# A minibinder on the helix, strand and loop surface of a DUF3828 protein

The surface covered by this 65-residue minibinder belongs to a DUF3828 domain-containing protein from Idiomarinaceae, and takes in a helix, a strand edge and the loop that follows. None of the binders was made or assayed, so structures and outcomes alike are computed predictions.

Target sequence, possibly a single domain of the protein: MGHKTSQENQSKMHAALSFYYAIYREGDINKAKSFTTDRLAKLLTHYGSASAIQRYVLNRYFDSVEIEIDPTSFTQYLNRENEQRVTLVFQGTYNGEQVKDRRDIVLVREKEGWLVDQILDPRYRP

Starting binder: VTLSEILAAPGPRRVRDYDGNVRLVKGTARRSPRDPRLAIYDIWVQLPDGRWKRHRFSAPAPPRR

The predicted pose of the binder on its target:
Amino acid sequence: MGHKTSQENQSKMHAALSFYYAIYREGDINKAKSFTTDRLAKLLTHYGSASAIQRYVLNRYFDSVEIEIDPTSFTQYLNRENEQRVTLVFQGTYNGEQVKDRRDIVLVREKEGWLVDQILDPRYRP
Amino acid sequence: VTLSEILAAPGPRRVRDYDGNVRLVKGTARRSPRDPRLAIYDIWVQLPDGRWKRHRFSAPAPPRR
């Protein structure tokens, strides 16, 4: 058993929020990867920077942003022990304009806790 | 409806689930005794049979509204 980020199970909601704040507020791709599975971390590494991820993976920029868990997140996957869909609501600014966005992710449970595994395609955009 | 609005509400609020069904949700947040930078959230969702299920987690305080 090698060293892991934490022996405690990471909170699902903490991992979800921390992943996106690492990208959008801190610009710290290595911190963002620490909240992800190896599969997603490899994708992030391919792009190499938080701004490239914002452009090519997320297609969304913010100059400033607040992120909140959408309460819908608590209503789905109630019977799933190892997988959680989380919906996040973004409210911020870009180029002086108000910007809102909504993004779904899937977290999976691993030995080191809950990790972001998948960023879902935003089929509906507000 | 936002999480912040649910935490401020006097009673349960209606939330649409991922399948489009309306669920009642209520909750509280309080300062963590172990880490004052965090809040402990208790979010209750009413199941289809009428029982309530609790989701407890720690996270930074919700954004201000």
């Amino acid at each position: 058993m090698g060293h892991k980020t934490s022996q405690e199970n990471q909170s699902k909601m903490h991992a979800a929020l921390s992943f996106y704040y690492a990208i959008y507020r801190e610009g710290d791709i290595n911190k963002a990867k620490s909240f992800t599975t190896d599969r997603l971390a490899k994708l992030l590494t391919h792009y190499g920077s938080a701004s490239a991820i914002q452009r090519y993976v997320l297609n969304r920029y913010f100059d400033s942003v607040e992120i909140e868990i959408d309460p819908t997140s608590f209503t789905q996957y109630l019977n799933r022990e190892n997988e959680q869909r989380v919906t996040l609501v973004f409210q911020g600014t870009y180029n002086g304009e108000q910007v809102k966005d909504r993004r779904d992710i899937v977290l999976v449970r691993e030995k080191e806790g809950w990790l972001v595994d998948q960023i879902l395609d935003p089929r509906y955009r507000p | 409806v936002t999480l912040s609005e649910i935490l401020a509400a006097p009673g349960p609020r209606r939330v649409r689930d991922y399948d489009g069904n309306v669920r009642l949700v209520k909750g509280t947040a309080r300062r963590s005794p172990r880490d004052p930078r965090l809040a402990i959230y208790d979010i209750w969702v009413q199941l289809p049979d009428g029982r309530w299920k609790r989701h407890r987690f720690s996270a930074p305080a919700p954004p201000r509204r």

In the starting model, the binder's first helix hydrogen-bonded to target Glu68 through Leu3 and Ser4, and binder Ile6 and Val15 rested on target Pro71. Binder Ile43, Val45, His55 and Phe57 gathered around target Phe74. A script chose the mutations, all in the binder, and each candidate was compared with the running best, initially the starting design.

## The loop from Pro71 to Gln76

The first candidate carried D17N, Y18F and L47M. Asp17 had rested on target Thr75, while Leu47 had no lasting contact. Tyr18 had lain against target Thr72, Ser73, Gln76 and Arg85 and hydrogen-bonded to Thr87. What the mutations produced was weaker predicted binding. Asn17 added a hydrogen bond to the Thr75 backbone, but Phe18 kept only Gln76, and binder Arg16 lost its backbone bond to Thr72. Removing the tyrosine hydroxyl may have cost more than was gained.

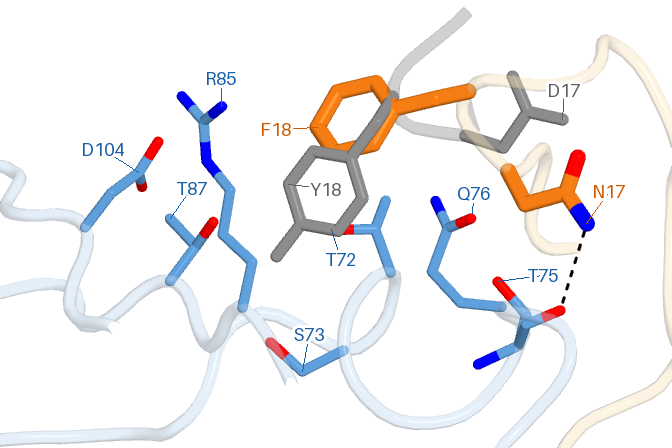
Y18F and D17N near target Thr75, Gln76 and Thr87, with old side chains gray, new ones orange and target residues blue. In every panel, a dashed line is a polar contact in that particular model; the text counts only contacts that most of the models share.

Next came D17E, R23E and H55L. Asp17 and Arg23 had both touched target Thr75, and His55 had sat against Phe74, hydrogen-bonding to its backbone. In the model, these rendered the binder far less sticky toward the target, with no reliable placement. Leucine cannot make the histidine's bond, and acids at both 17 and 23 may have repelled each other.

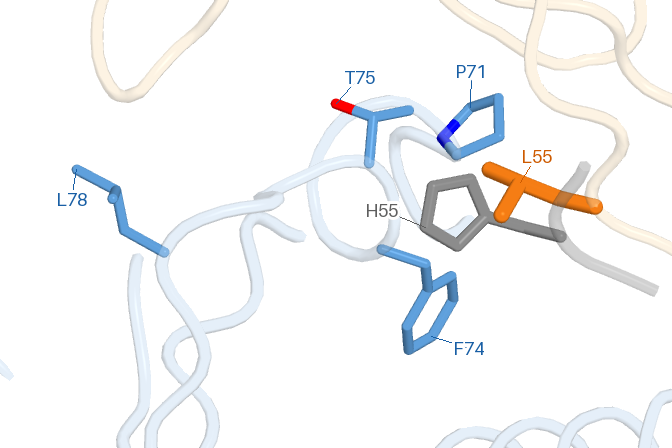
H55L beside target Phe74 and Thr75.

Y18R and H55F replaced the tyrosine bonded to target Thr87 and the histidine bonded to Phe74. Swapping them in left a weaker predicted binder. Arg18 formed a salt bridge with target Asp104 but came close to the like charge of Arg85. Phe55 still leaned on Phe74 without the hydrogen bond, a plausible part of the cost.

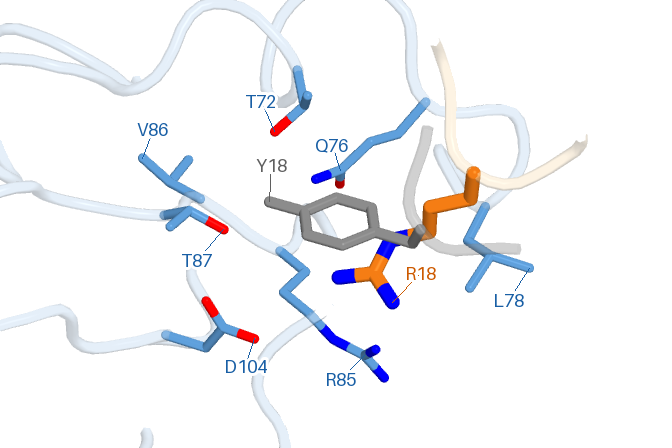
Y18R among target Gln76, Arg85, Thr87 and Asp104.

## Phe74 and the neighboring strand

I43T altered a side chain lying on target Phe74, and came with R65A at the tail, which had no stable contact. Applied to the running best, the pair strongly disfavored binding in the prediction. The complex became uncertain, perhaps because a small polar threonine covers an aromatic ring poorly.

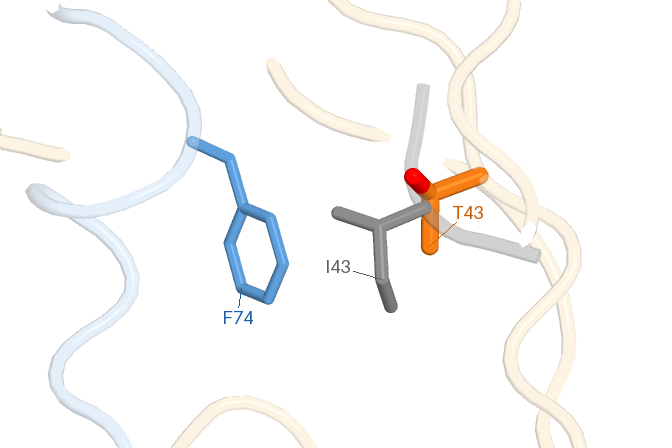
I43T by target Phe74, overlaid on the earlier design's pose.

V15A, D19N and P63R followed. Val15 had met target Pro71, Pro63 had met Glu66, and Asp19 had held nothing steadily. They produced much weaker predicted binding and no dependable arrangement. Trimming the valine could have loosened the packing on Pro71, though it was not tested alone.

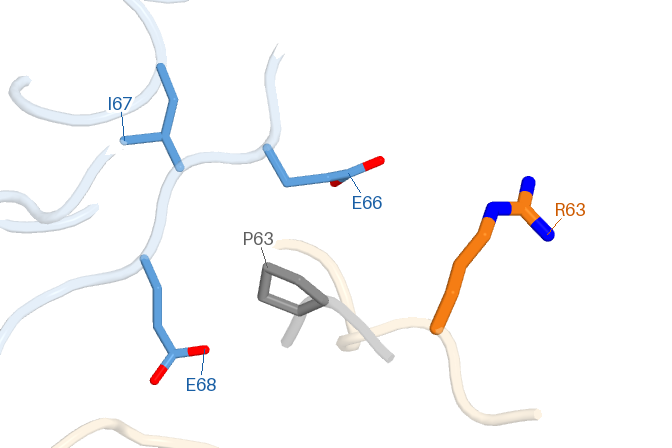
P63R near target Glu66 and Glu68, superposed on the earlier design's pose.

## Around Thr72 and Thr75

T2S changed a residue grazing target Glu68 and Pro71, and R23V one resting on Thr75. Together they made the modelled binder much less sticky. Both new residues kept those contacts, while binder Tyr18 left Ser73 and binder Ser58 gained a backbone bond to Gln10. Such modest shifts did not explain the drop.

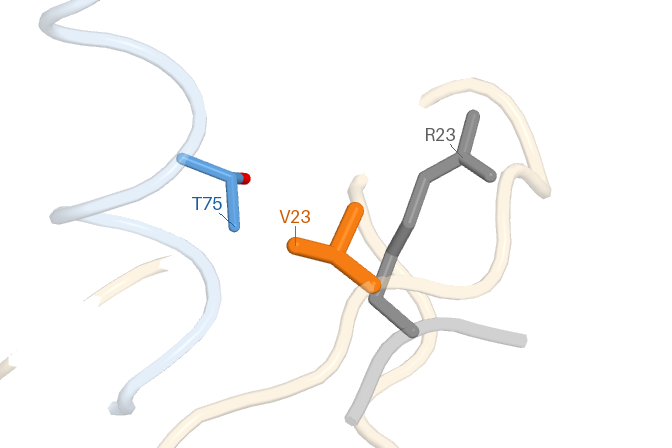
R23V next to target Thr75.

The next candidate combined V15I, Y18F and P63K, at positions touching target Pro71, the Thr72 to Thr87 patch and Glu66, respectively. It was predicted to be a weaker binder. Ile15 spread onto Thr72 and Thr75, and Lys63 formed a salt bridge with Glu66, but Phe18 only brushed the target and binder Arg16 lost its bond to Thr72. As before, phenylalanine seemed ill suited to this polar patch.

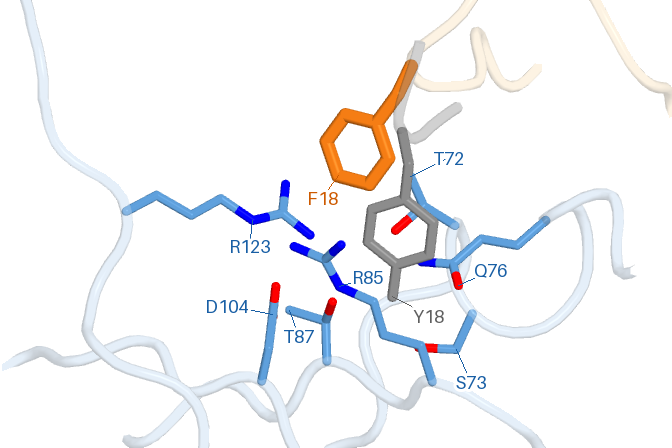
Y18F with target Thr72, Gln76, Arg85 and Thr87.

R16I, I43A and K53R came together. The Arg16 backbone had bonded to target Thr72, Ile43 had covered Phe74, and Lys53 had skimmed Leu78. Binding was strongly disfavored in the calculation, which gave no trustworthy complex. Alanine at 43 probably left a gap beside Phe74.

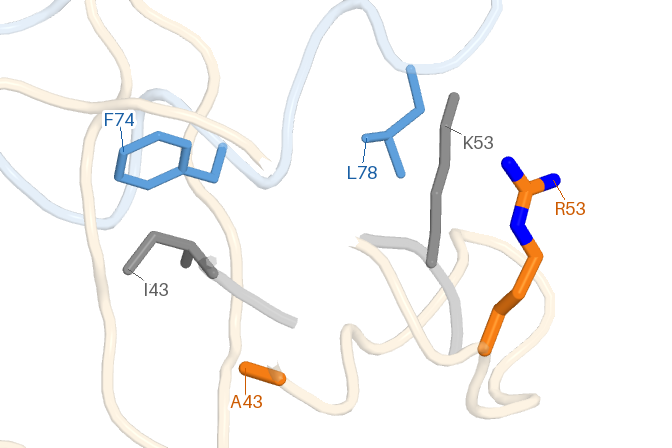
K53R and I43A with target Phe74 and Leu78, placed on the earlier design's pose.

T2M, V15Y and Y18T changed the light touch on target Glu68, the packing on Pro71 and the bonds to Thr87. The result was far weaker predicted binding. The binder shifted, putting Met2 on target Glu68 and Val89, Tyr15 on Thr72 and Thr18 on Tyr77, while binder Ser4 lost its bonds to Glu68. Bulkier residues at 2 and 15 may have pushed it out of register.

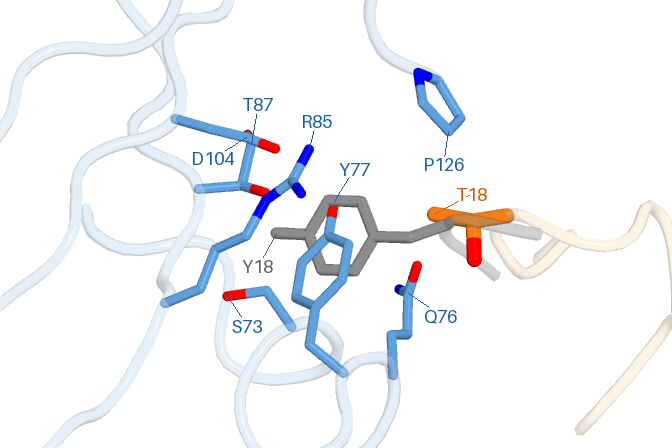
Y18T with target Gln76, Tyr77 and Thr87.

D17P, V45D and P63A replaced residues lying on target Thr75, Phe74 and Glu66, respectively. They rendered the binder far less sticky in the model, and its position could not be established. Proline interrupts a strand's hydrogen bonding, and aspartate would put a charge against Phe74, so either could have been responsible.

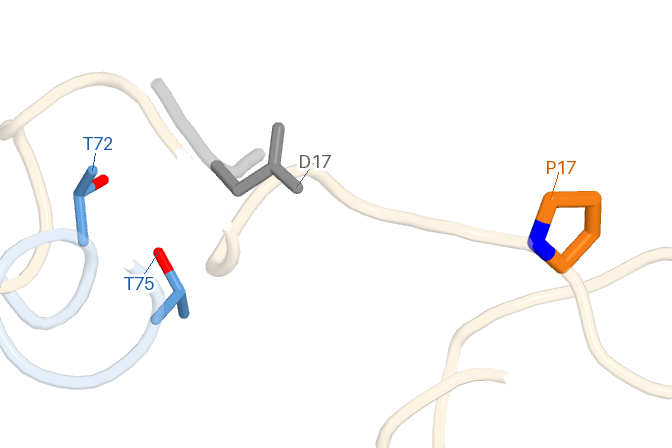
D17P near target Thr72 and Thr75, overlaid on the earlier design's pose.

## Where the target helix meets Phe74

Y18R returned with F57Y. Tyr18 had bonded to target Thr87, and Phe57 had bridged Met13 and Phe74. Swapping these in left a stronger predicted binder, which became the running best. Tyr57 extended the packing to target Leu17, and binder Ser58 gained a backbone bond to His14. Arg18 bonded to Thr87 but still sat near Arg85. Since Y18R had lost ground alongside H55F, Tyr57 was the likelier source of the gain, though it was never isolated.

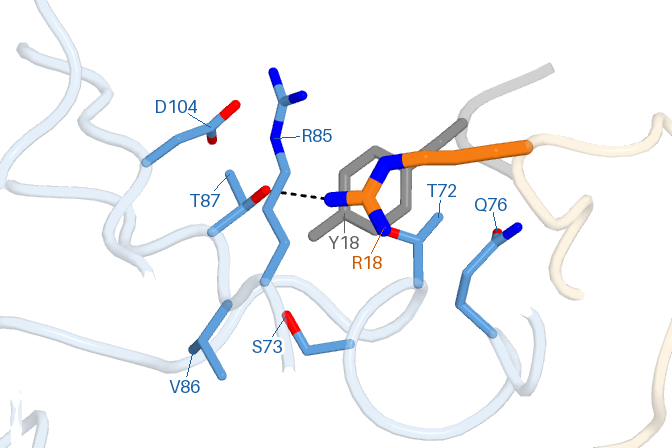
Y18R beside target Arg85, Thr87 and Asp104.

L3K and Y57E were tried on this new design, where Leu3 touched target Phe74 and made a backbone bond to Glu68, and Tyr57 lay on Met13, Leu17 and Phe74. The pair heavily disfavored predicted binding, leaving no credible docking. Both mutations brought charges to a greasy surface, where shedding water would be costly.

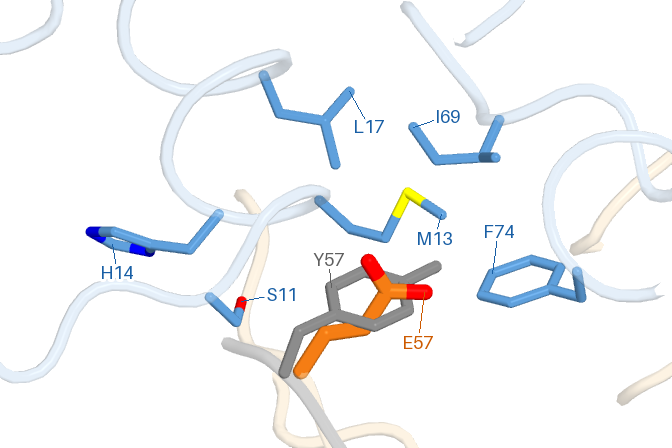
Y57E among target Met13, Leu17 and Phe74, set on the earlier design's pose.

## Between His14 and the loop

D17Y, R56E and S58T came next. Asp17 had touched target Thr75, Arg56 had grazed Ser11, and Ser58 had bonded to His14 through backbone and side chain. What they produced was much weaker computed binding. With the placement unresolved, no contact could be singled out as the cause.

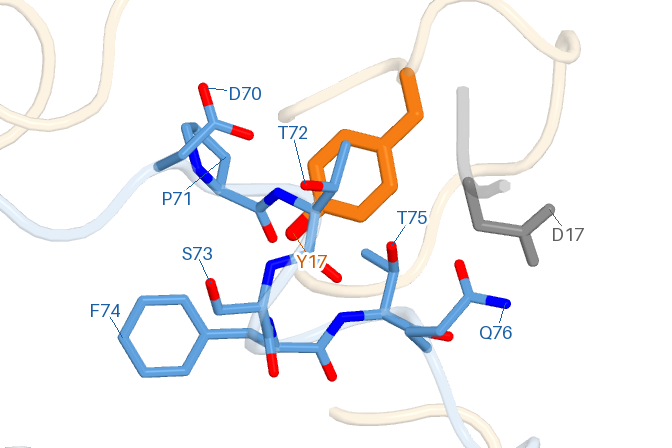
D17Y along target Pro71 to Gln76, superposed on the earlier design's pose.

R16M, I43A and V45I altered a faint contact with target Thr72, a contact with Phe74, and one spanning Phe74 and Thr75, respectively. They made the binder far less sticky in the prediction, again without a settled complex. Enlarging residue 45 apparently could not compensate for shrinking 43.

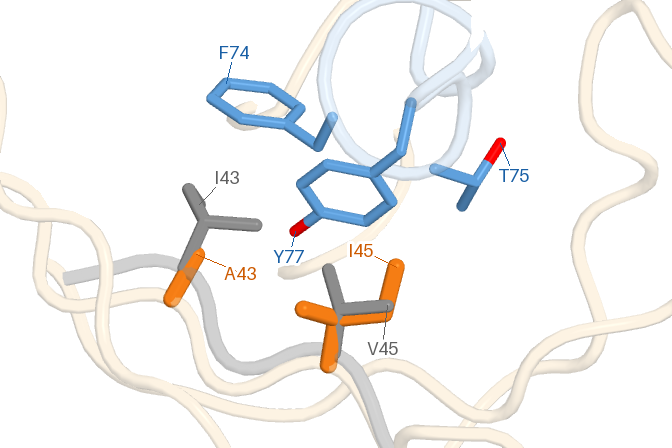
V45I and I43A by target Phe74 and Thr75, laid onto the earlier design's pose.

D17Y and S58T were tried again, now with L47T. Asp17 had rested on target Thr75 and Ser58 had bonded to His14, while Leu47 had no regular partner. This left a stronger predicted binder, the new running best. Tyr17 lay on target Thr72 and hydrogen-bonded to the backbone of Pro71 and Phe74, plausibly outweighing the loop contacts lost by binder Val15 and Arg23. Thr58 preserved the His14 bonds, and Thr47 stayed clear of the target. R56E now looked the likely cause of the earlier drop, although L47T also distinguished the two candidates.

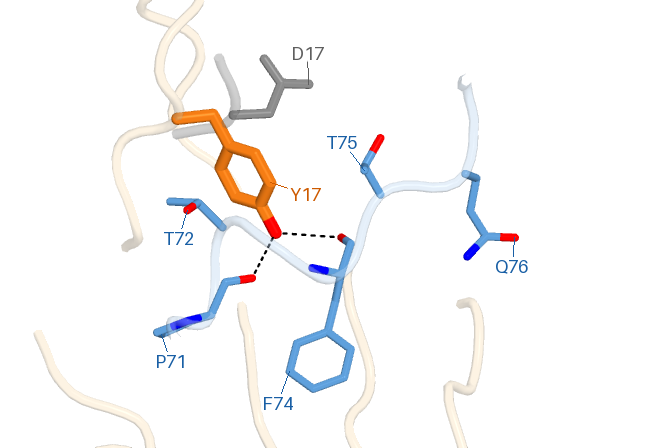
D17Y with target Pro71, Thr72 and Phe74.

## The rim and Gln76

K26R and S32D changed residues with no persistent target contact. Applied to the running best, they disfavored predicted binding. Neither new side chain engaged the target, and binder Ala59 lost its packing on target Leu17. Any effect was presumably indirect.

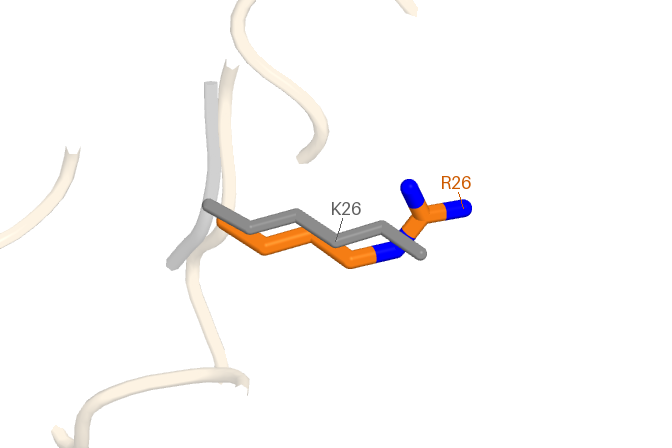
K26R, with no target residue close enough to be drawn.

S32D then appeared with A39T and K53N. Ser32 and Ala39 had no steady hold on the target, whereas Lys53 had leaned on and hydrogen-bonded to target Gln76. These produced tighter predicted binding and were kept. Asn53 retained the bond, Asp32 and Thr39 remained disengaged, and binder His55 gained packing on Thr75. The contacts offered little explanation for the improvement.

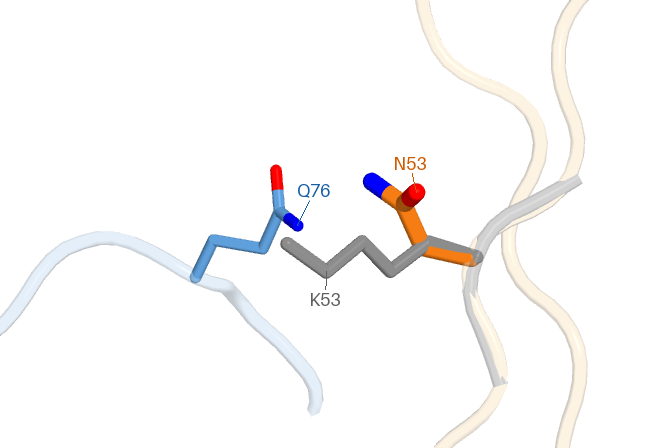
K53N beside target Gln76.

## What this surface asks of a binder

That candidate was the best overall, with a confidently modelled interface and far stronger predicted binding than the start. It carried D17Y, Y18R, S32D, A39T, L47T, K53N, F57Y and S58T.

Final binder: VTLSEILAAPGPRRVRYRDGNVRLVKGTARRDPRDPRLTIYDIWVQTPDGRWNRHRYTAPAPPRR

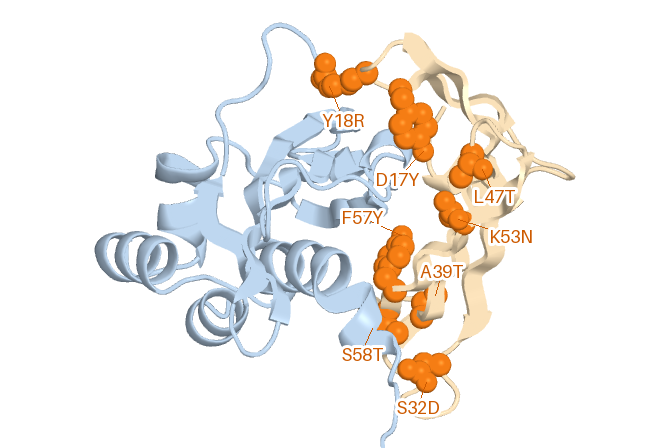
The final complex, target pale blue and binder pale orange, with side chains that differ from the start as orange spheres.

The predictions favor a largely hydrophobic cradle for target Phe74, built from binder Leu3, Ile43, Val45, His55 and Tyr57, with the tyrosine also reaching target Met13, Leu17 and Ile69. They favor aliphatic side chains at binder positions 6 and 15 against Pro71, and a tyrosine at 17 that can bond to the loop's backbone.

Around that core, the favored contacts are hydrogen bonds: binder Leu3 and Ser4 to target Glu68, a small hydroxyl residue at 58 to His14, the Arg56 backbone to Gln10, and Asn53 to Gln76. Binder Ala59, Pro60 and Pro63 continue along the target helix over Leu17, Tyr21 and Arg25. Position 18 is unsettled, since its arginine ended with only a like-charge approach to target Arg85.

The predictions argue against shrinking Ile43, placing charges at 3, 45 or 57, and putting an acid at 56, phenylalanine at 18, or leucine or phenylalanine at 55. Each of those mutations came with others, so these cautions remain inferences.